Fitting a helical minibinder to diphthamide biosynthesis protein 4

The site on diphthamide biosynthesis protein 4 from Malassezia mixes oily side chains with acidic and basic ones. A binder has to cover the nonpolar surface while giving any polar group it buries a partner to replace the water it loses. The candidate here is an 86-residue minibinder that meets the target with two helices.

Target sequence: MDAYAILGVAPTASLVEIRAAYLQLARVHHPDKQSGRTTSAEDERIREINHAYETLRDEHTRAVYDQSRADLLRKHATRTLRISEEVDLDAFELVDTPSMHFRYPCRCGQAYLLTPAQLADGIRQVPCTGCSETILVTWTDDDE

Starting binder: SLSSEEKKEAIRELKKLIKRTQVLIYQAQRRMKEAIYRLLVEADDEGDEEEMEELLGMLDAVDDMTSELMEMIKELFRALKRLAAQ

Backbone model:
């Protein structure tokens, strides 16, 4: 599992965010919270969290990790992403589901799905759920 | 009184504002948490465990507030859908 995913942070996360995520996870997985006993699964989870943090806390080891990660992603990438359209948020329909999301129809019959949280996290490229098309999402407050 | 077209345009505008408001609420959440993260890291450097526990509680409170606001927006959207169906 990717070290950033283990800590629950974006690959662009600052060192402050990485450390804060680690401290939050250390609070939850502290041995005392388990009545002084841990399972082998909990021990494995704790080791993963500690290893991810040790990898990402130092600029040099993080840079090496990021280079290896980028190389692996390039190796597994078989297609060049192509932006087929720029779509303003105003064109998305708000869908009333438990998670509330934005939906824009794709010509393939499926859709582009985007949550408000993803936009707040800076996600702007949205692939179709059913085909290889990708759109670029814009909105008026996207000037930062 | 508003014409039928004026009512439709107002409802359309409210739908746009609801979408933008959801994004703005999550952005505010991220910005508040980012500031709290800096305080949390500083408290950890100083070994101030009481301050750390307070700051972790503040992170929980920001998340709880965000969730409550999203539920309120969901209810507003449902009311708007009922109005649009009239």
């Amino acid at each position: 599992m990717d070290a950033y995913a283990i800590l629950g942070v974006a690959p662009t996360a600052s060192l402050v965010e990485i450390r804060a995520a680690y401290l939050q996870l250390a609070r939850v997985h502290h041995p005392d919270k388990q009545s002084g006993r841990t399972t082998s699964a909990e021990d494995e989870r704790i080791r993963e969290i500690n290893h991810a943090y040790e990898t990402l806390r130092d600029e040099h080891t993080r840079a090496v990790y990021d280079q290896s990660r980028a190389d692996l992603l390039r190796k597994h990438a078989t297609r060049t992403l192509r932006i087929s359209e720029e779509v303003d948020l105003d064109a998305f329909e708000l869908v009333d589901t438990p998670s509330m999301h934005f939906r824009y129809p794709c010509r393939c019959g499926q859709a582009y799905l985007l949550t408000p949280a993803q936009l707040a996290d800076g996600i702007r490229q949205v692939p179709c759920t059913g085909c290889s098309e990708t759109i670029l999402v814009t909105w008026t407050d996207d000037d930062e | 009184s508003l014409s039928s077209e004026e009512k439709k345009e107002a409802i359309r505008e409210l739908k746009k504002l609801i979408k933008r408001t959801q994004v703005l609420i999550y952005q505010a959440q991220r910005r508040m948490k980012e500031a709290i993260y800096r305080l949390l890291v500083e408290a950890d450097d100083e070994g101030d465990e009481e301050e750390m526990e307070e700051l972790l509680g503040m992170l929980d409170a920001v998340d709880d507030m965000t969730s409550e606001l999203m539920e309120m927006i969901k209810e507003l959207f449902r009311a708007l859908k009922r109005l649009a169906a009239q």

Every structure and every verdict on binding below comes from computation, and none has been measured. Each step changes the parent sequence, meaning the best design so far, and is compared with it.

1. Binder Lys19 becomes Arg, and predicted binding is greatly diminished. From the first helix, the lysine hydrogen bonds to the backbone of target Leu89, Asp90 and Phe92 while lying against Leu94 and Phe102. The arginine variant yields no reliable pose, so its contacts cannot be read. Possibly its broad, flat tip cannot fit where a compact ammonium group does. Lysine stays.

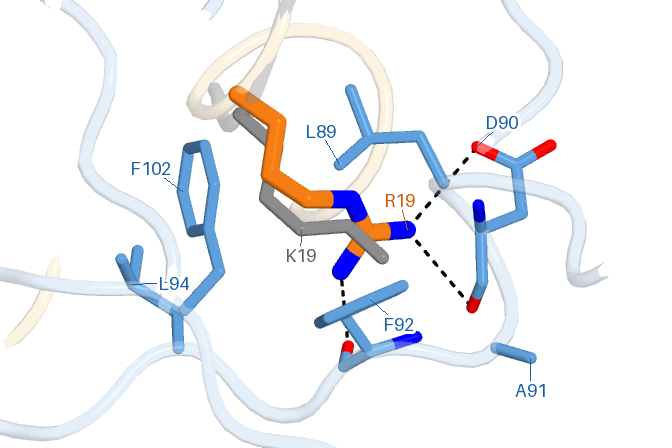
Binder Lys19 to Arg near target Leu89, Asp90 and Phe92, with the old side chain gray, the new one orange and target residues blue. Each close-up shows one of several predicted models, with close polar atoms joined by dashes; the text follows the consensus of the predictions, so the two can differ.

2. Computationally, the binder carrying Ile18 to Arg and Asp60 to Asn compares unfavorably with the parent sequence. Ile18 only grazes target Leu94, and Asp60 has no stable partner. Arg18 makes a salt bridge to target Asp90 and Asn60 a hydrogen bond to target Gln24, but binder Gln22 and Val23 leave target Pro116, and binder Arg20 leaves target Trp139. The new polar contacts may not repay that lost packing. Both substitutions are dropped.

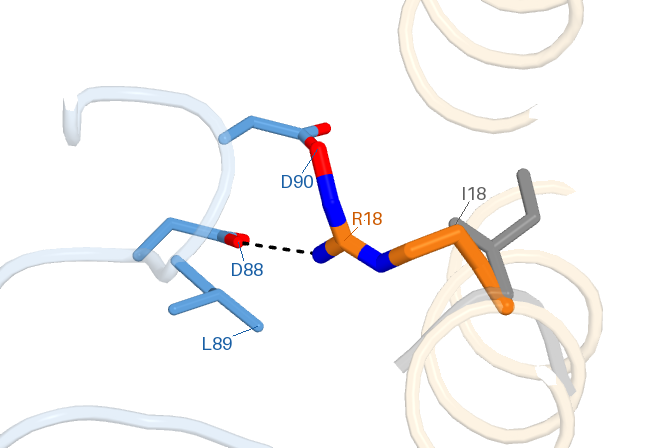
Binder Ile18 to Arg near target Asp88, Leu89 and Asp90, with the old binder superimposed on the new pose.

3. Should Tyr37 to Phe and Val41 to Gln be adopted, the target is expected to be held about as tightly. Phe37 keeps the tyrosine's contacts with target Glu17 and Ala20, suggesting that the hydroxyl matters little. Position 41, a turn further along the first helix, trades target Arg19 for Val16 and a hydrogen bond to Ser14. The parent sequence stands.

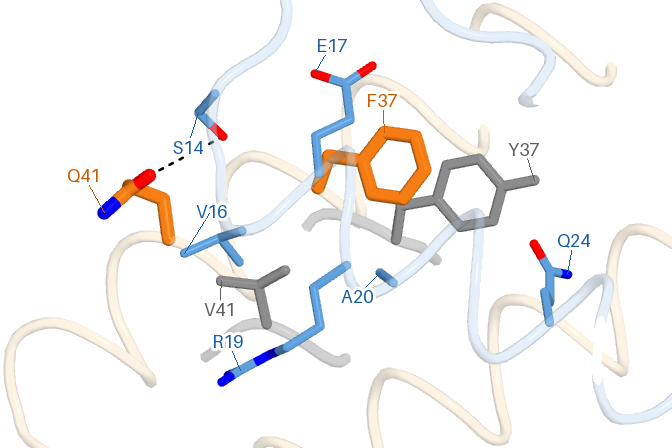
Binder Tyr37 to Phe and Val41 to Gln beside target Ser14, Val16, Glu17, Arg19 and Ala20.

4. Once Gln22 to Ala is introduced, the modelled interaction persists essentially unaltered. Glutamine rests on target Leu94 and Pro116, whereas alanine reaches only the proline. The longer side chain seems dispensable, but trimming it gains nothing, so Gln22 remains.

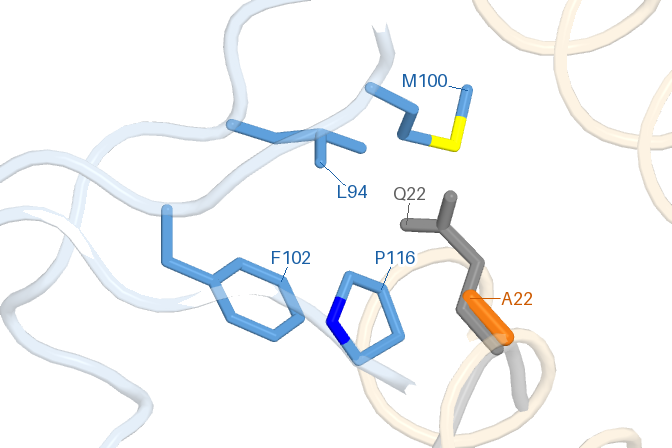
Binder Gln22 to Ala near target Leu94 and Pro116.

5. Here Glu34 to Lys is examined, and predicted binding is enhanced. The binder's glutamate, on the first helix, sits near another negative charge, target Glu17. Lysine lies against that residue and forms a salt bridge with it, so turning repulsion into attraction plausibly explains the gain. Lys34 enters the parent sequence.

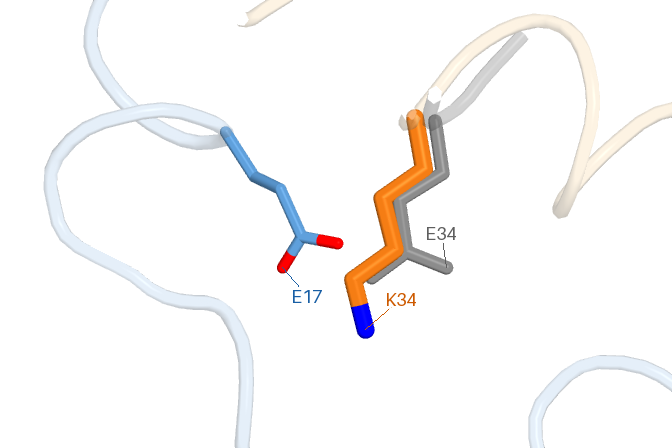
Binder Glu34 to Lys beside target Glu17.

6. With Val23 changed to Ile, computed binding is preserved. Valine sits in a nonpolar patch formed by target Phe102, Pro116, Leu119 and Trp139. Isoleucine, similarly branched and one carbon larger, exchanges Phe102 for Ala120 and keeps the rest. It looks like an even trade, and valine stays.

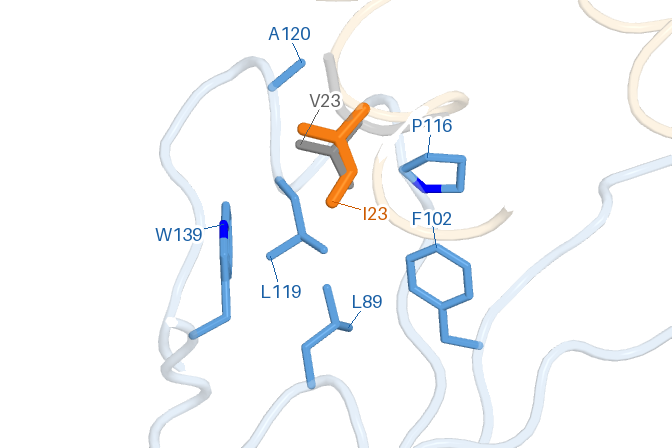
Binder Val23 to Ile among target Phe102, Pro116, Leu119, Ala120 and Trp139.

7. The binder carrying Leu56 to Phe is computed to bind comparably to the parent sequence. On the second helix, leucine leans on target Gln24 and Arg27. The ring adds target Leu23, while binder Tyr37 and Val41 each lose a contact, which may offset it. The substitution is not kept.

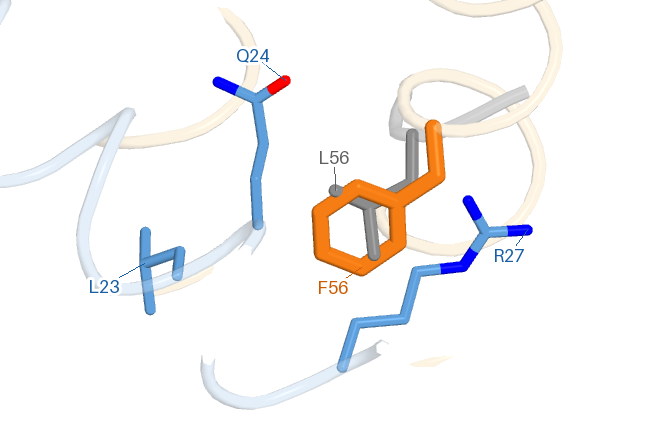
Binder Leu56 to Phe against target Leu23, Gln24 and Arg27.

8. Should Lys19 to Trp be adopted, the target is predicted to be held more weakly. The indole finds nonpolar company in target Leu89, Phe102, Leu119 and Trp139, but the lysine's backbone hydrogen bonds vanish, as does the salt bridge from binder Arg20 to target Asp90. Together with step 1, this suggests that neither positive charge nor bulk alone replaces lysine's fit. Lys19 is retained.

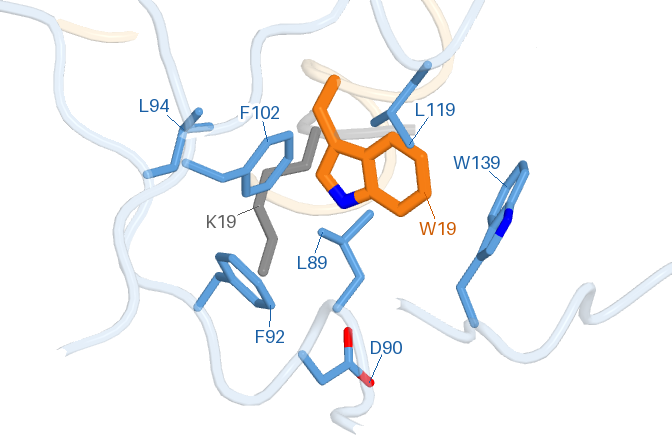
Binder Lys19 to Trp among target Leu89, Phe102, Leu119 and Trp139.

9. Once Arg20 to Lys and Leu40 to Tyr are introduced, the predicted interaction stays much the same. Lys20 maintains the salt bridge to target Asp90 and hydrogen bonds to Thr140. Tyr40 merely brushes target Ala20 and Leu23, where leucine was well seated. The two effects could be small or could cancel, and neither substitution goes forward.

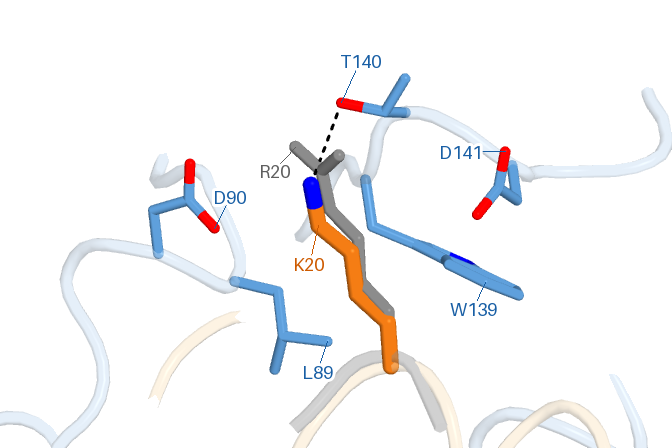
Binder Arg20 to Lys near target Asp90, Trp139 and Thr140.

10. Next comes Val23 to Tyr, which leaves modelled binding largely unaffected. The ring gives up target Phe102 and Pro116 but covers Leu119, Ala120 and Trp139. This patch apparently accepts quite different shapes that offer it a nonpolar face. The parent sequence keeps valine.

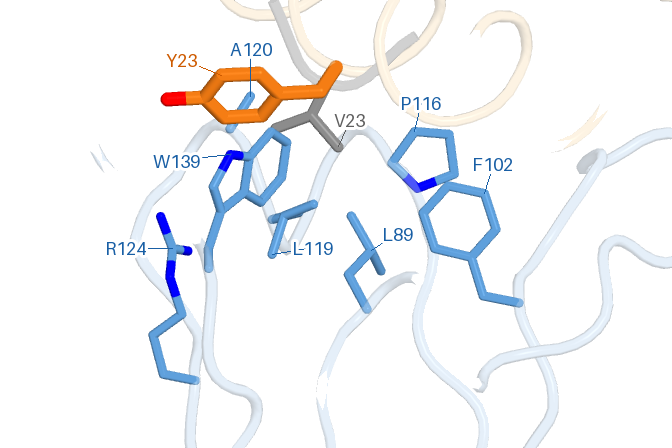
Binder Val23 to Tyr beside target Leu119, Ala120 and Trp139.

11. With Val23 changed to Ser, predicted binding falls sharply. Serine loses all four of valine's partners and touches only target Ala120. Binder Lys19 and Arg20 also lose their polar links to target Asp90. Since isoleucine and tyrosine are tolerated, a small polar residue probably leaves the patch underfilled and unsettles its neighbors. Serine is rejected.

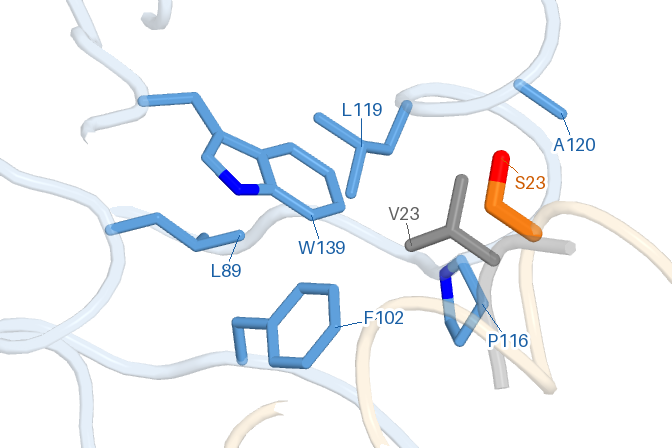
Binder Val23 to Ser near target Phe102, Pro116, Leu119, Ala120 and Trp139.

12. In the model, the binder carrying Gln22 to Phe and Lys74 to Gln binds less well than the parent sequence. Phe22 adds target Met100 to the existing contacts with Leu94 and Pro116. On the second helix, Gln74 still touches target Met100 but lacks the lysine's hydrogen bond to the backbone of Pro98. Either that loss or crowding by the ring could be responsible, and both substitutions are discarded.

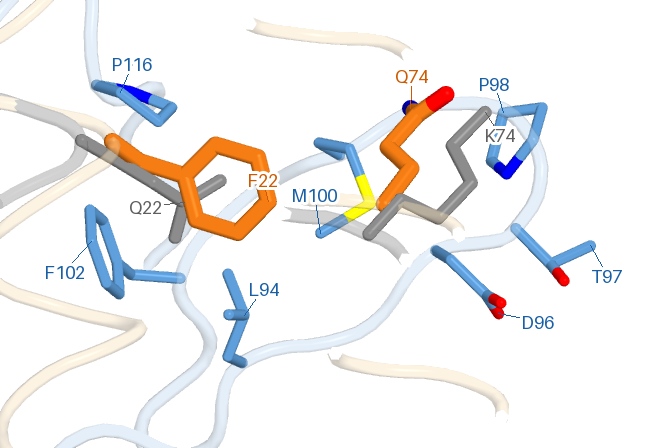
Binder Gln22 to Phe and Lys74 to Gln around target Leu94, Pro98, Met100 and Pro116.

13. Should Asp63 to Asn be adopted, the expected hold on the target is weaker. This second-helix aspartate only skims target Gln24, and asparagine has no consistent partner. Binder Val41 also slips off target Ala20, but such small changes do not really explain the result. Asp63 stays.

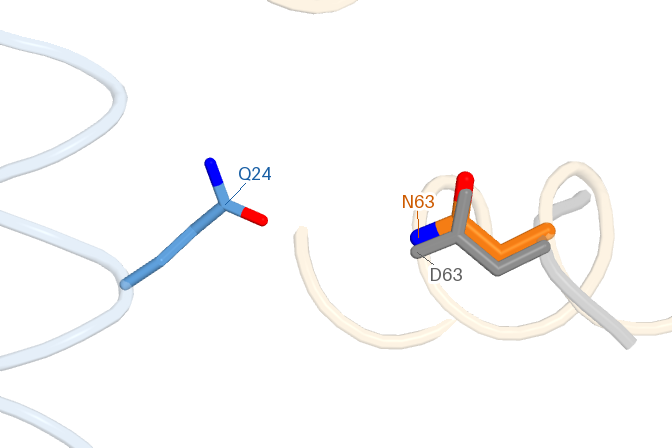
Binder Asp63 to Asn near target Gln24.

14. Once Tyr37 to Asn and Leu56 to Phe are introduced, the computed interaction holds roughly steady. Asn37 keeps target Ala20 and lets go of Glu17, while Phe56 again reaches target Leu23. Phe56 was neutral alone, so the ring at 37 appears unnecessary. The parent sequence is unchanged.

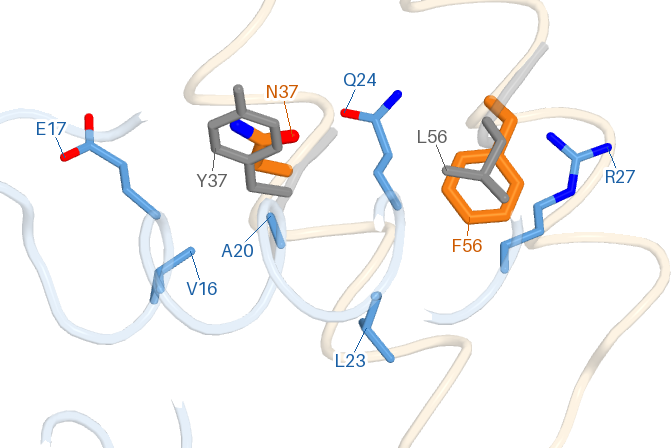
Binder Tyr37 to Asn and Leu56 to Phe along target Glu17, Ala20, Leu23, Gln24 and Arg27.

15. Lys16 to His is examined here, and predicted binding is about the same. Lysine lies against target Asp90, and histidine hydrogen bonds to it instead. Binder Arg20 moves its salt bridge from target Asp90 to Asp143, so this acidic edge seems to allow alternative pairings. Lys16 remains.

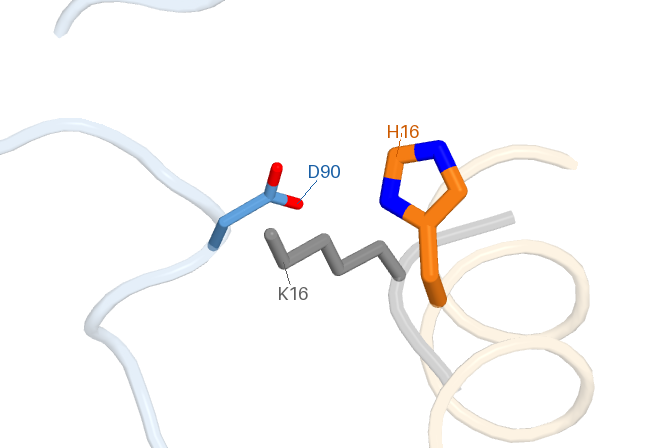
Binder Lys16 to His beside target Asp90.

16. Binder Asp60 becomes Glu, and modelled binding is preserved. In the current parent sequence, the aspartate forms a salt bridge with target Arg27, which the longer glutamate hardly reaches. That bridge may be worth little, as is common for exposed ion pairs. Aspartate is kept.

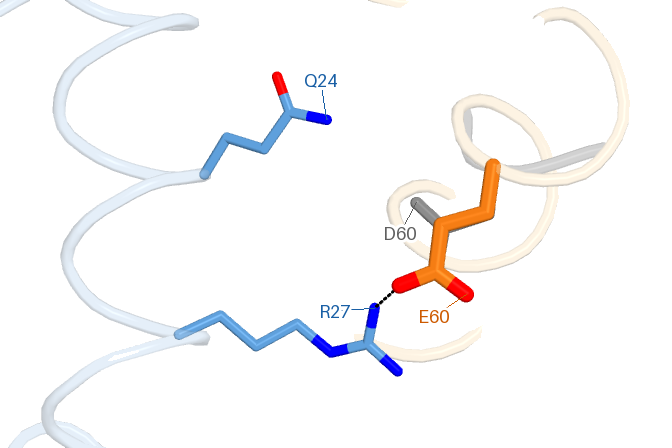
Binder Asp60 to Glu near target Gln24 and Arg27.

17. Computationally, the binder carrying Asp44 to Pro is on a par with the parent sequence. Late in the first helix, aspartate pairs with target Arg19 and touches Leu23. Proline does neither, and binder Leu40 and Val41 lose contacts too. Proline usually disrupts helices, so the tolerance hints that this end contributes little. The substitution is set aside.

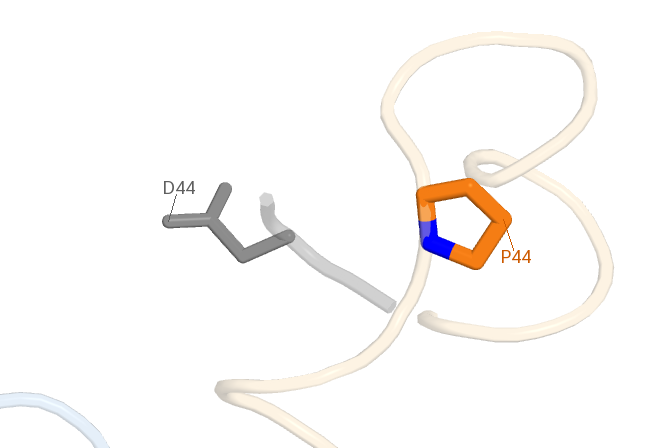
Binder Asp44 to Pro, with the old binder superimposed on the new pose and no target residue near enough to draw.

18. Should Tyr37 to Ala be adopted, the target is predicted to be held more tightly. Tyrosine presses on target Glu17 and Ala20, whereas alanine only grazes them and Val16. Elsewhere, binder Ile18, Val23 and Leu56 gain target Leu94, Ala120 and Leu23 respectively, though binder Arg30 loses its bridge to target Asp121. A very small, helix-friendly residue may let the binder settle in a way that phenylalanine and asparagine, each tried in a pair, did not. Ala37 joins the parent sequence.

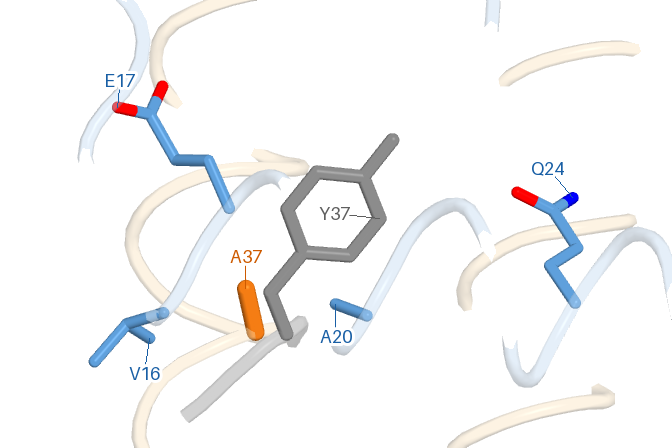
Binder Tyr37 to Ala facing target Val16, Glu17 and Ala20.

19. Once Lys15 to Thr and Lys34 to Glu are introduced, the predicted interaction strengthens. Position 15 has no lasting target contact either way. Glu34 touches target Glu17 as the lysine did, bringing back the like-charge pairing, while binder Arg30 regains its salt bridge to target Asp121. The contacts do not clearly explain the gain, and neither substitution can be credited alone. Both are kept, a reminder that the charge preference of step 5 may depend on its surroundings.

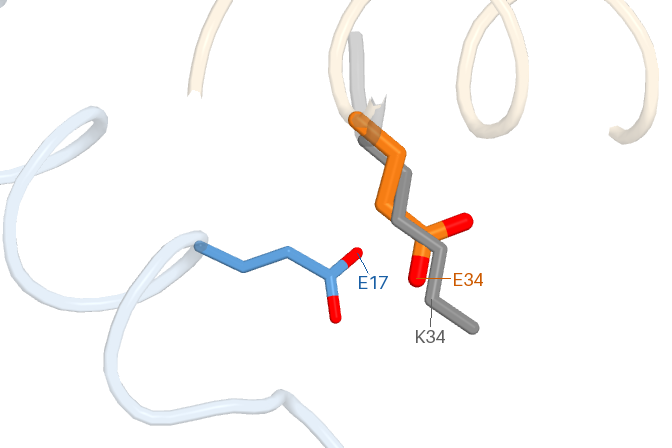
Binder Lys34 to Glu beside target Glu17.

The best design overall is the product of step 19: SLSSEEKKEAIRELTKLIKRTQVLIYQAQRRMKEAIARLLVEADDEGDEEEMEELLGMLDAVDDMTSELMEMIKELFRALKRLAAQ

It differs from the start only by Lys15 to Thr and Tyr37 to Ala, yet its predicted binding is far better and its interface is modelled with confidence. Binder Arg30 now pairs with both target Asp121 and Glu17, perhaps easing the repulsion at binder Glu34.

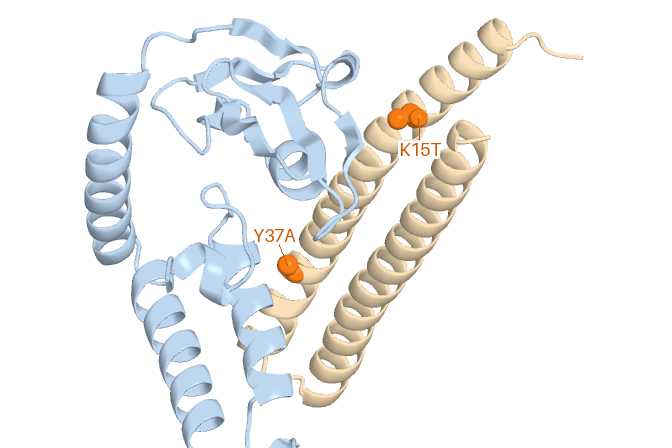
The final complex, with the target pale blue, the binder pale orange and side chains that differ from the start shown as orange spheres.

The predictions favor an interface built on two binder positions. Position 19 wants lysine, hydrogen bonded to the target backbone at Leu89, Asp90 and Phe92. Position 23 wants a nonpolar surface, from valine, isoleucine or tyrosine, against target Leu119 and Trp139. Further along, they favor alanine at binder position 37, opposite target Val16. Binder positions 16, 44, 56 and 60 tolerate the substitutions tried, and the preferred charge at 34 is unsettled. They argue against arginine or tryptophan at 19, serine at 23 and asparagine at 63, and against the pairs Arg18 with Asn60 and Phe22 with Gln74. On this target, an extra contact alone is a poor guide to better predicted binding.